Target, tRNA(adenine(34)) deaminase from Pseudomonadota: MRTPVLQRRRLLVLSAFLPALRAQAVPPGQRWYEAAEAMRRLALSWGDQPYGAVVVQGDRIVGKGPSRVIQRKDPNAHAEREAIRDARERFGAEVLRGAVLYSTSRPCAWCEAAAAEAGIARMIHGADLQDAGAPVR

Starting binder, a nanobody numbered sequentially along its chain: EVQLVESGGGVVQPGRSLRLSCAASGFTISSSEMHWVRQAPGKGLEWIGNIYSDGDTMYNPSLKSLVTISRDDSTNTLYLQMNSLRAEDTAIYYCARATYGEEAKLYWGKGTLVTVSS

Computed backbone of the complex, before any changes:
Amino acid sequence: MRTPVLQRRRLLVLSAFLPALRAQAVPPGQRWYEAAEAMRRLALSWGDQPYGAVVVQGDRIVGKGPSRVIQRKDPNAHAEREAIRDARERFGAEVLRGAVLYSTSRPCAWCEAAAAEAGIARMIHGADLQDAGAPVR
Amino acid sequence: EVQLVESGGGVVQPGRSLRLSCAASGFTISSSEMHWVRQAPGKGLEWIGNIYSDGDTMYNPSLKSLVTISRDDSTNTLYLQMNSLRAEDTAIYYCARATYGEEAKLYWGKGTLVTVSS
Repeated sequence: MRTPVLQRRRLLVLSAFLPALRAQAVPPGQRWYEAAEAMRRLALSWGDQPYGAVVVQGDRIVGKGPSRVIQRKDPNAHAEREAIRDARERFGAEVLRGAVLYSTSRPCAWCEAAAAEAGIARMIHGADLQDAGAPVR
Repeated sequence: EVQLVESGGGVVQPGRSLRLSCAASGFTISSSEMHWVRQAPGKGLEWIGNIYSDGDTMYNPSLKSLVTISRDDSTNTLYLQMNSLRAEDTAIYYCARATYGEEAKLYWGKGTLVTVSS
């Protein structure tokens, strides 16, 4: 390592890099999966199916979806569709474009179709953050 | 019209087993996703599990070791086997058919009462 002057410049450069290092030290998807898991646990606490999902736009959760199929007696109330509905109700349909869907389980074809219609960019699922890609249909 | 009729409920002692039946009419049971749901006195609905059209099953994790869902396609009947019954299993048990798409609808049976009492 170089002399104190380089340490001051290295500290300034390290300070400039420190935010980038801290941003990459925490996998960005893990906290979103944990939020989806919280929705799964909430659904179970209501006696619903064990599924949870969230919709993320940029650095914010914009939609939360515990499964409500049983509680609402609505076969369409799967976790993914509930998260999309919640985002649309809270922020309008534009917030969904380019958003990322995080689910505790792989979305079914019906939920994938809803995600595609909403403009979701990626579907991530499971604790290992599997990327199922852009929804189709 | 779609009809679902549950049967096999009654009073049973803790620790015993019980099999509930759901006779379906108006549709072929193997063509639909079928569910069992229960409602304990004073509580909300609780999902027990389902069977998909291809025969795969899924269960509420807290009940998985205690229940088994099956169906008999020749009699168009859904079953719920419950083992090691406990007082907290006292509930009205419903079968339900889920359909999806634009005509999504949840068809419910009348329910059958199971009382687990010593």

All structures and effects described were predicted rather than measured, and may not reflect real binding.

## Variant 1: Thr99Val

Thr99Val replaced a hydroxyl with a methyl group in the binder's CDR3, where threonine had only grazed target Pro75. Adding this mutation was predicted to weaken binding, and the starting design remained the current lead. The variant could not be placed reliably on the target, so its contacts offered no explanation.

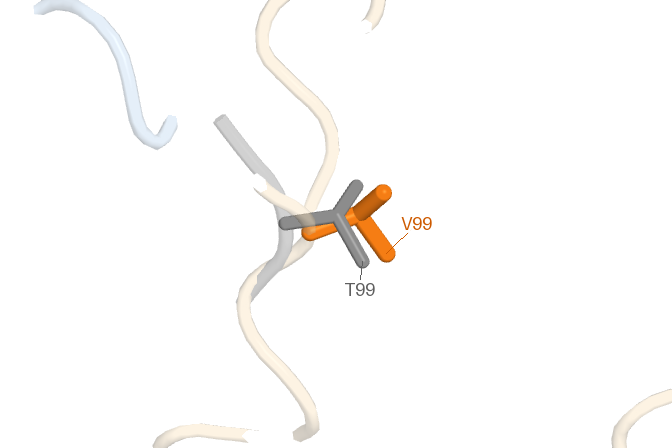
Thr99Val laid onto the earlier pose, with the old side chain gray and the new one orange; target residues, blue elsewhere, are too distant to be drawn. Throughout, dashed lines are the polar contacts of just the one model drawn; the description keeps to bonds found in a majority of the models.

## Variant 2: Leu106Met

Leu106Met altered a CDR3 residue that rested against target Lys73 and Pro75. With this mutation made, recognition of the target was expected to improve, and the variant became the current lead. Methionine kept both contacts, and its flexible, unbranched side chain may have fitted the proline ring and the lysine's aliphatic stem more closely.

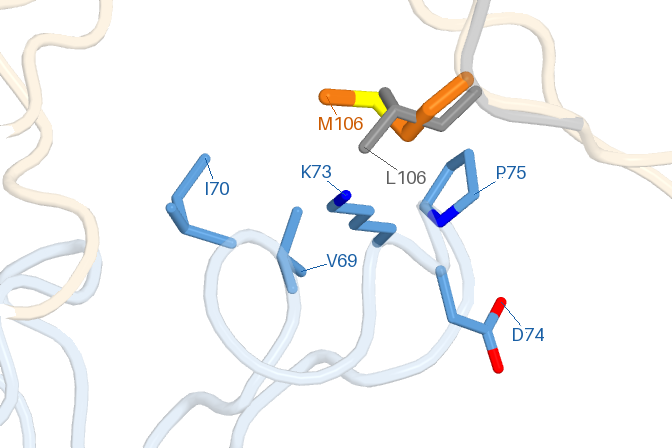
Leu106Met with target Val69, Ile70, Lys73, Asp74 and Pro75.

## Variant 3: Tyr100Thr

Tyr100Thr removed a CDR3 aromatic ring that lay against target Pro75 and Trp110. In this case, predicted binding got better, and the mutation was carried forward. Thr100 made no stable target contact, and binder Glu46 and Ala98 lost their packing against target Gly47 and Pro75, respectively. These losses did not explain the gain.

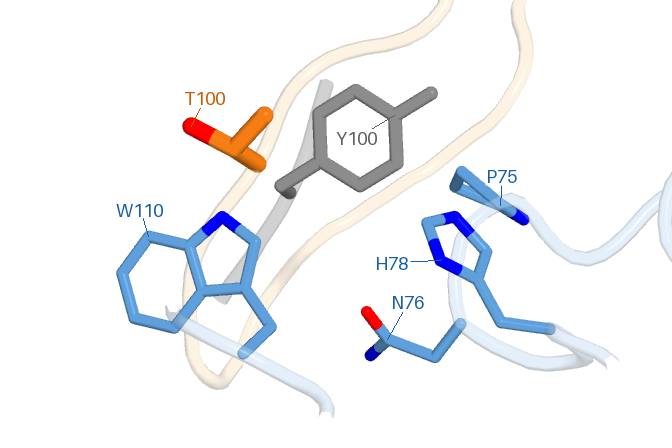
Tyr100Thr with target Pro75, Asn76, His78 and Trp110.

## Variant 4: Thr99Val and Glu103Asn

Thr99Val was paired with Glu103Asn in CDR3, where Thr99 brushed target Pro75 and Glu103 had no consistent partner. The variant was predicted to bind far more weakly than the current lead and was dropped. No dependable complex emerged, and the loss could not be assigned to either mutation.

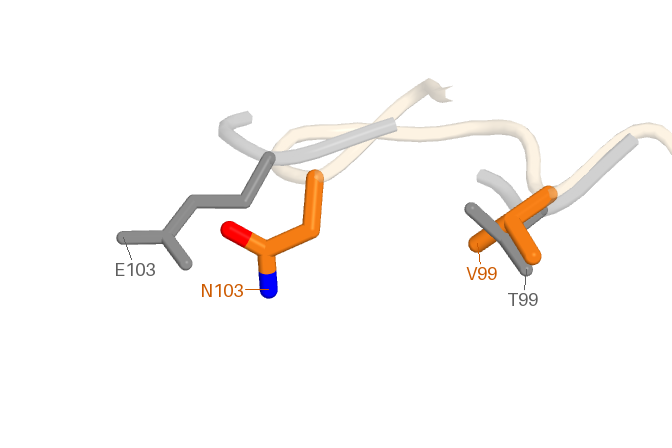
Thr99Val and Glu103Asn laid onto the earlier pose, with no target residue close enough to be drawn.

## Variant 5: Ala104Pro

Ala104Pro changed a CDR3 alanine that sat against target Pro75. Computed affinity decreased sharply relative to the current lead, which was retained. The variant's position on the target was uncertain. Proline restricts the backbone and may have been hard to accommodate in the loop as it then stood.

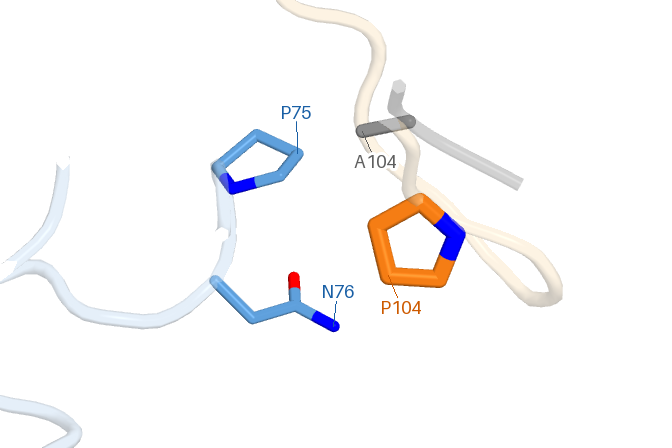
Ala104Pro with target Pro75 and Asn76.

## Variant 6: Asn50Met

Asn50Met put a longer, nonpolar side chain in CDR2, where asparagine had lightly touched target Gln49. Adding it was expected to make binding much weaker, and it was not kept. Methionine made only glancing contact with target Gln49 and Tyr51, so it may have sacrificed a polar group without gaining useful packing.

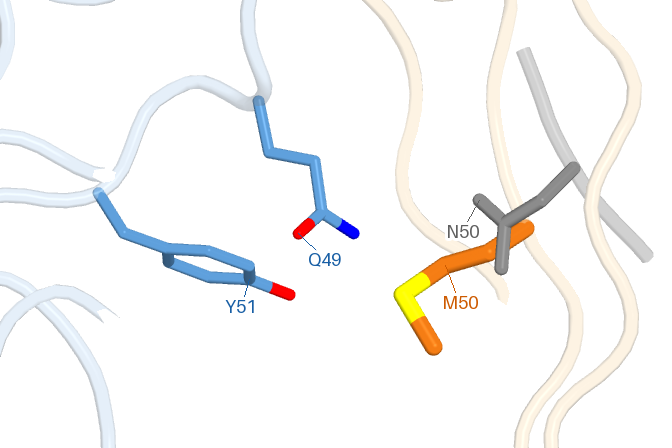
Asn50Met with target Gln49 and Tyr51.

## Variant 7: Thr99Val and Ala104Pro

Thr99Val and Ala104Pro were combined near target Pro75, which binder Thr99 grazed and Ala104 packed against. With both made, modelled recognition improved, and this variant became the current lead.

Val99 remained marginal, but Pro104 packed against target Pro75 and Asn76, and binder Thr100 gained contact with that same proline. Each mutation had been unfavorable alone, Thr99Val in the starting design and Ala104Pro in this same background. Their effects therefore appeared to depend on context, perhaps through the shape of CDR3.

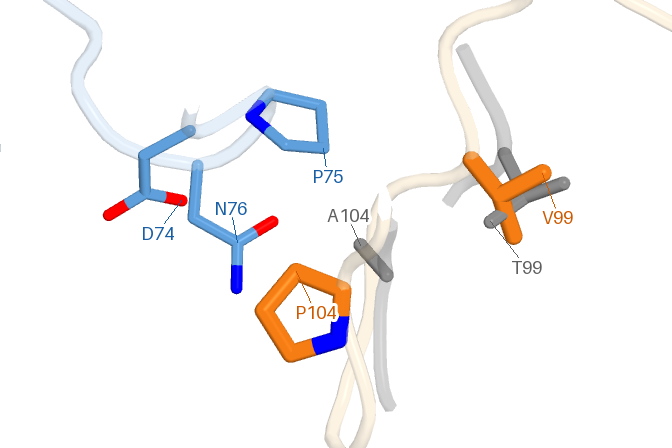
Ala104Pro and Thr99Val with target Asp74, Pro75 and Asn76.

## Variant 8: Asp56Trp and Gly101Leu

Asp56Trp enlarged a CDR2 residue with no persistent target contact, while Gly101Leu replaced a CDR3 glycine whose backbone hydrogen-bonded to target Asn76. The variant was expected to show far weaker binding than the current lead and was set aside. It had no reliable binding orientation. Leucine may have disrupted the approach to target Asn76, although the tryptophan could also have contributed.

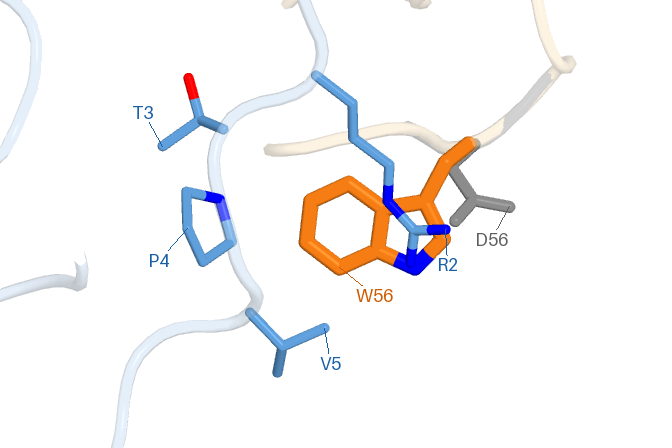
Asp56Trp laid onto the earlier pose, with target Arg2, Thr3, Pro4 and Val5.

## Variant 9: Tyr52His

Tyr52His changed a CDR2 residue that skimmed target Tyr51. Predicted affinity increased over that of the current lead, and the mutation was adopted. Histidine formed no lasting target contact. A smaller ring may have been easier to accommodate at this edge of the interface, but the contacts gave no clear reason.

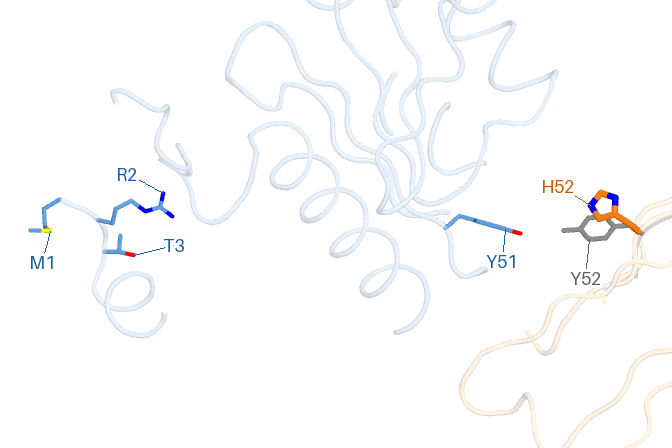
Tyr52His with target Met1, Arg2, Thr3 and Tyr51.

## Variant 10: Ala98Val and Glu102Thr

Ala98Val and Glu102Thr altered CDR3 residues in faint contact with target Pro75 and Trp110, respectively. Adding the pair was predicted to weaken binding, and neither was kept. Both new side chains packed more fully against those same partners, so added contact alone did not account for the outcome.

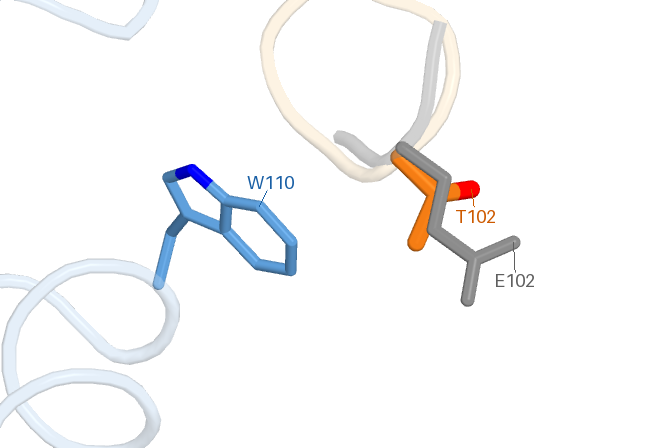
Glu102Thr with target Trp110.

## Variant 11: Gly101Ile

Gly101Ile introduced a branched side chain where the binder's backbone hydrogen-bonded to target Asn76. Here, modelled binding got much worse, and the current lead stood. No trustworthy placement was obtained. This single mutation suggested that the loop needed glycine's small size or backbone freedom to approach the target.

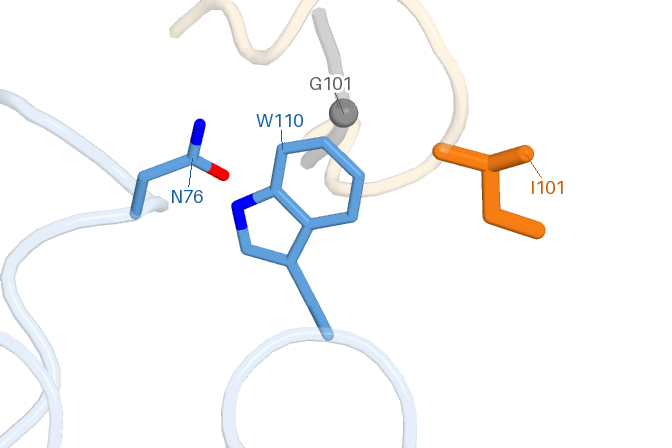
Gly101Ile laid onto the earlier pose, with target Asn76 and Trp110.

## Variant 12: Met58Pro and Glu103Asn

Met58Pro replaced a CDR2 residue lying against target Tyr51, and Glu103Asn neutralized a CDR3 residue without a regular target partner. The variant was predicted to bind more strongly than the current lead and replaced it. Pro58 only brushed target Tyr51, and Asn103 remained unengaged. A stiffer backbone or the loss of a negative charge may have helped, but the two effects were not separated.

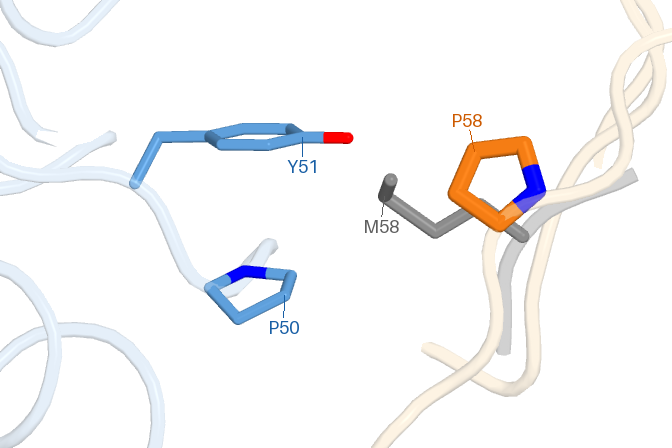
Met58Pro with target Pro50 and Tyr51.

## Variant 13: Gly101Ile

Gly101Ile was tested in the updated lead, whose glycine still made the backbone hydrogen bond to target Asn76. Computed affinity fell steeply, and glycine was retained. The complex again could not be modelled with confidence, suggesting that the changes at binder positions 58 and 103 had not relaxed the constraint.

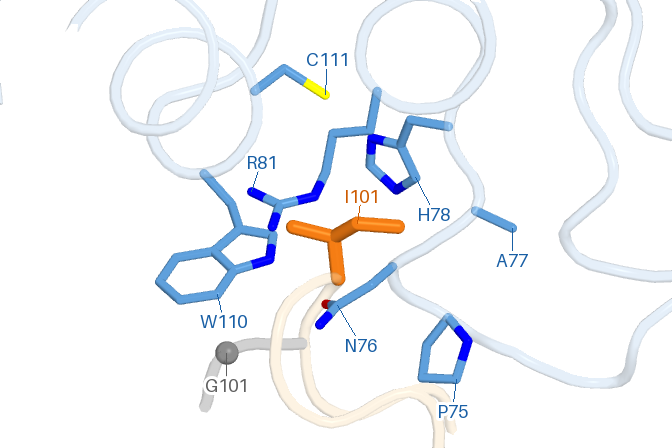
Gly101Ile laid onto the earlier pose, with target Pro75, Asn76, Ala77, His78, Arg81, Trp110 and Cys111.

## Variant 14: Pro58Tyr and Gly101His

Pro58Tyr and Gly101His placed aromatic rings at the binder positions that grazed target Tyr51 and hydrogen-bonded to target Asn76, respectively. Adding them was expected to make binding far weaker, and both were discarded. Tyr58 still made little contact with target Tyr51, while His101 lost the hydrogen bond and merely skimmed target Trp110. Binder Trp47 gained packing against target Asp48. The lost bond was a plausible cause, though Tyr58 could not be excluded.

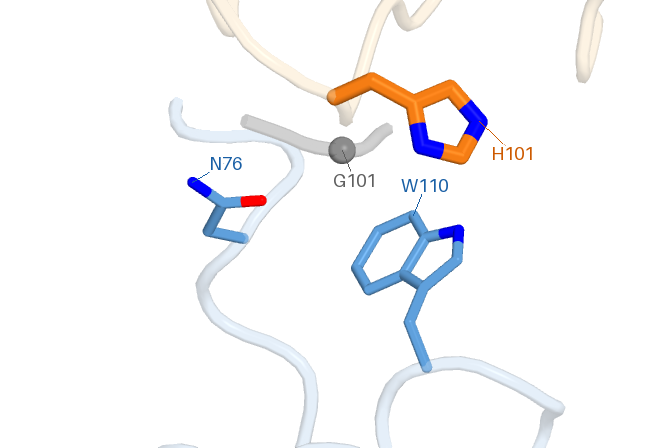
Gly101His with target Asn76 and Trp110.

## Variant 15: Met106Leu

Met106Leu restored the binder's original residue where methionine lay against target Lys73 and Pro75. With this reversion, recognition was predicted to deteriorate, so methionine stayed. Leucine held the lysine contact but lost the proline, supporting the inference that an unbranched chain fitted this surface better.

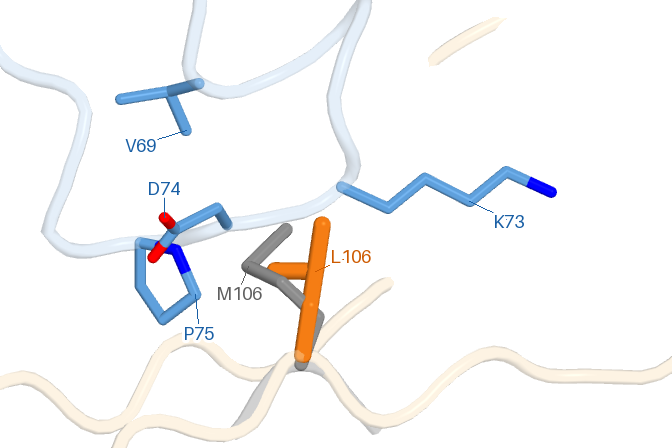
Met106Leu with target Val69, Lys73, Asp74 and Pro75.

## Variant 16: Glu33Pro and Thr100Ser

Glu33Pro changed a CDR1 residue in slight contact with target Gln49, and Thr100Ser removed a methyl group from a residue resting on target Pro75. For this pair, predicted binding got far worse, and the current lead was unchanged. Neither new residue held a target contact, and the binder shifted position. Either a distorted CDR1 or lost CDR3 packing could have been responsible.

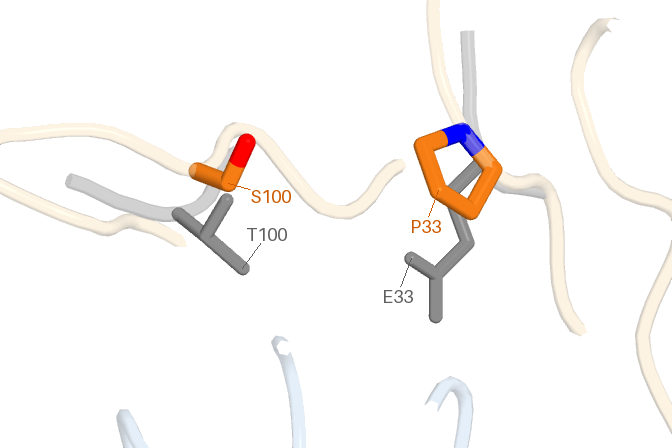
Thr100Ser and Glu33Pro, with the old binder laid onto the new pose and no target residue close enough to be drawn.

## Variant 17: His52Asp

His52Asp introduced a negative charge at a CDR2 position that did not steadily engage the target. The variant was expected to bind about as well as the current lead, and histidine was kept. Aspartate likewise found no partner, consistent with a peripheral site that tolerated polar residues smaller than tyrosine.

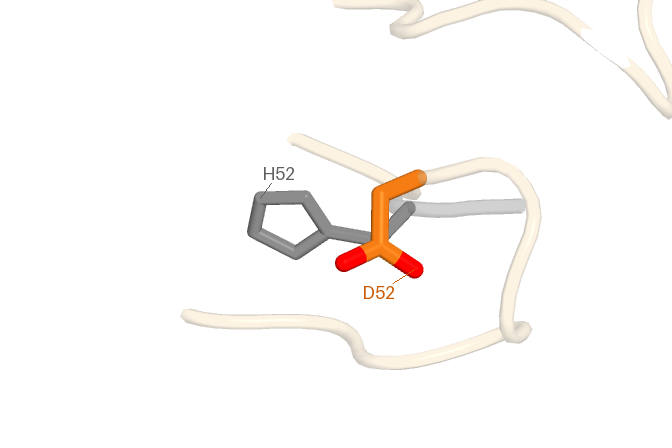
His52Asp, with no target residue close enough to be drawn.

## Final design and target preferences

The best design overall was variant 12: EVQLVESGGGVVQPGRSLRLSCAASGFTISSSEMHWVRQAPGKGLEWIGNIHSDGDTPYNPSLKSLVTISRDDSTNTLYLQMNSLRAEDTAIYYCARAVTGENPKMYWGKGTLVTVSS

It carried Tyr52His, Met58Pro, Thr99Val, Tyr100Thr, Glu103Asn, Ala104Pro and Leu106Met. Its predicted binding was far better than that of the starting design, and its interface was modelled with confidence.

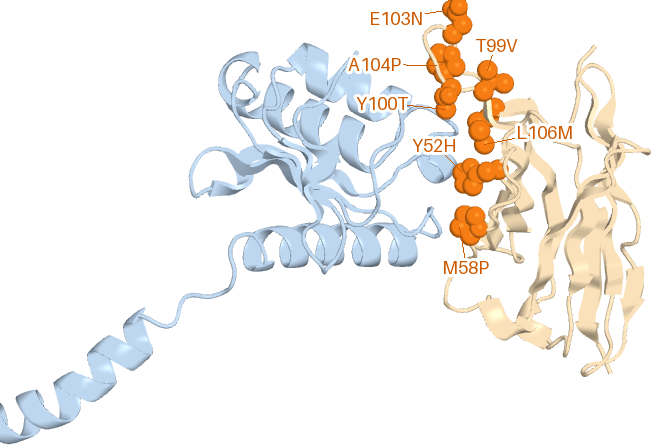
The final complex, with the target pale blue, the binder pale orange and side chains that differ from the start as orange spheres.

The predictions favored a largely hydrophobic framework surface, although its residues were never varied. Binder Val37, Leu45 and Trp47 gathered around target Ile70, with Trp47 also covering target Gln49 and Pro50. Backbone hydrogen bonds joined binder Leu45 to target Gln71 and binder Trp47 to target Gly47. Binder Pro61 met target Leu44 and Pro50, and binder Trp108 lay against target Lys73.

Against the target loop from Lys73 to Asn76, the predictions favored a CDR3 with compact threonine at 100, glycine at 101 for its backbone hydrogen bond, proline at 104 together with valine at 99, and flexible methionine at 106. Polar residues smaller than tyrosine were preferred at binder position 52. The predictions disfavored bulky residues at 101, methionine at 50, Val99 or Pro104 without the other, and the pairs Ala98Val with Glu102Thr and Glu33Pro with Thr100Ser. Overall, a CDR3 shaped to fit around target Pro75 and Asn76 appeared to matter more than additional side-chain contact.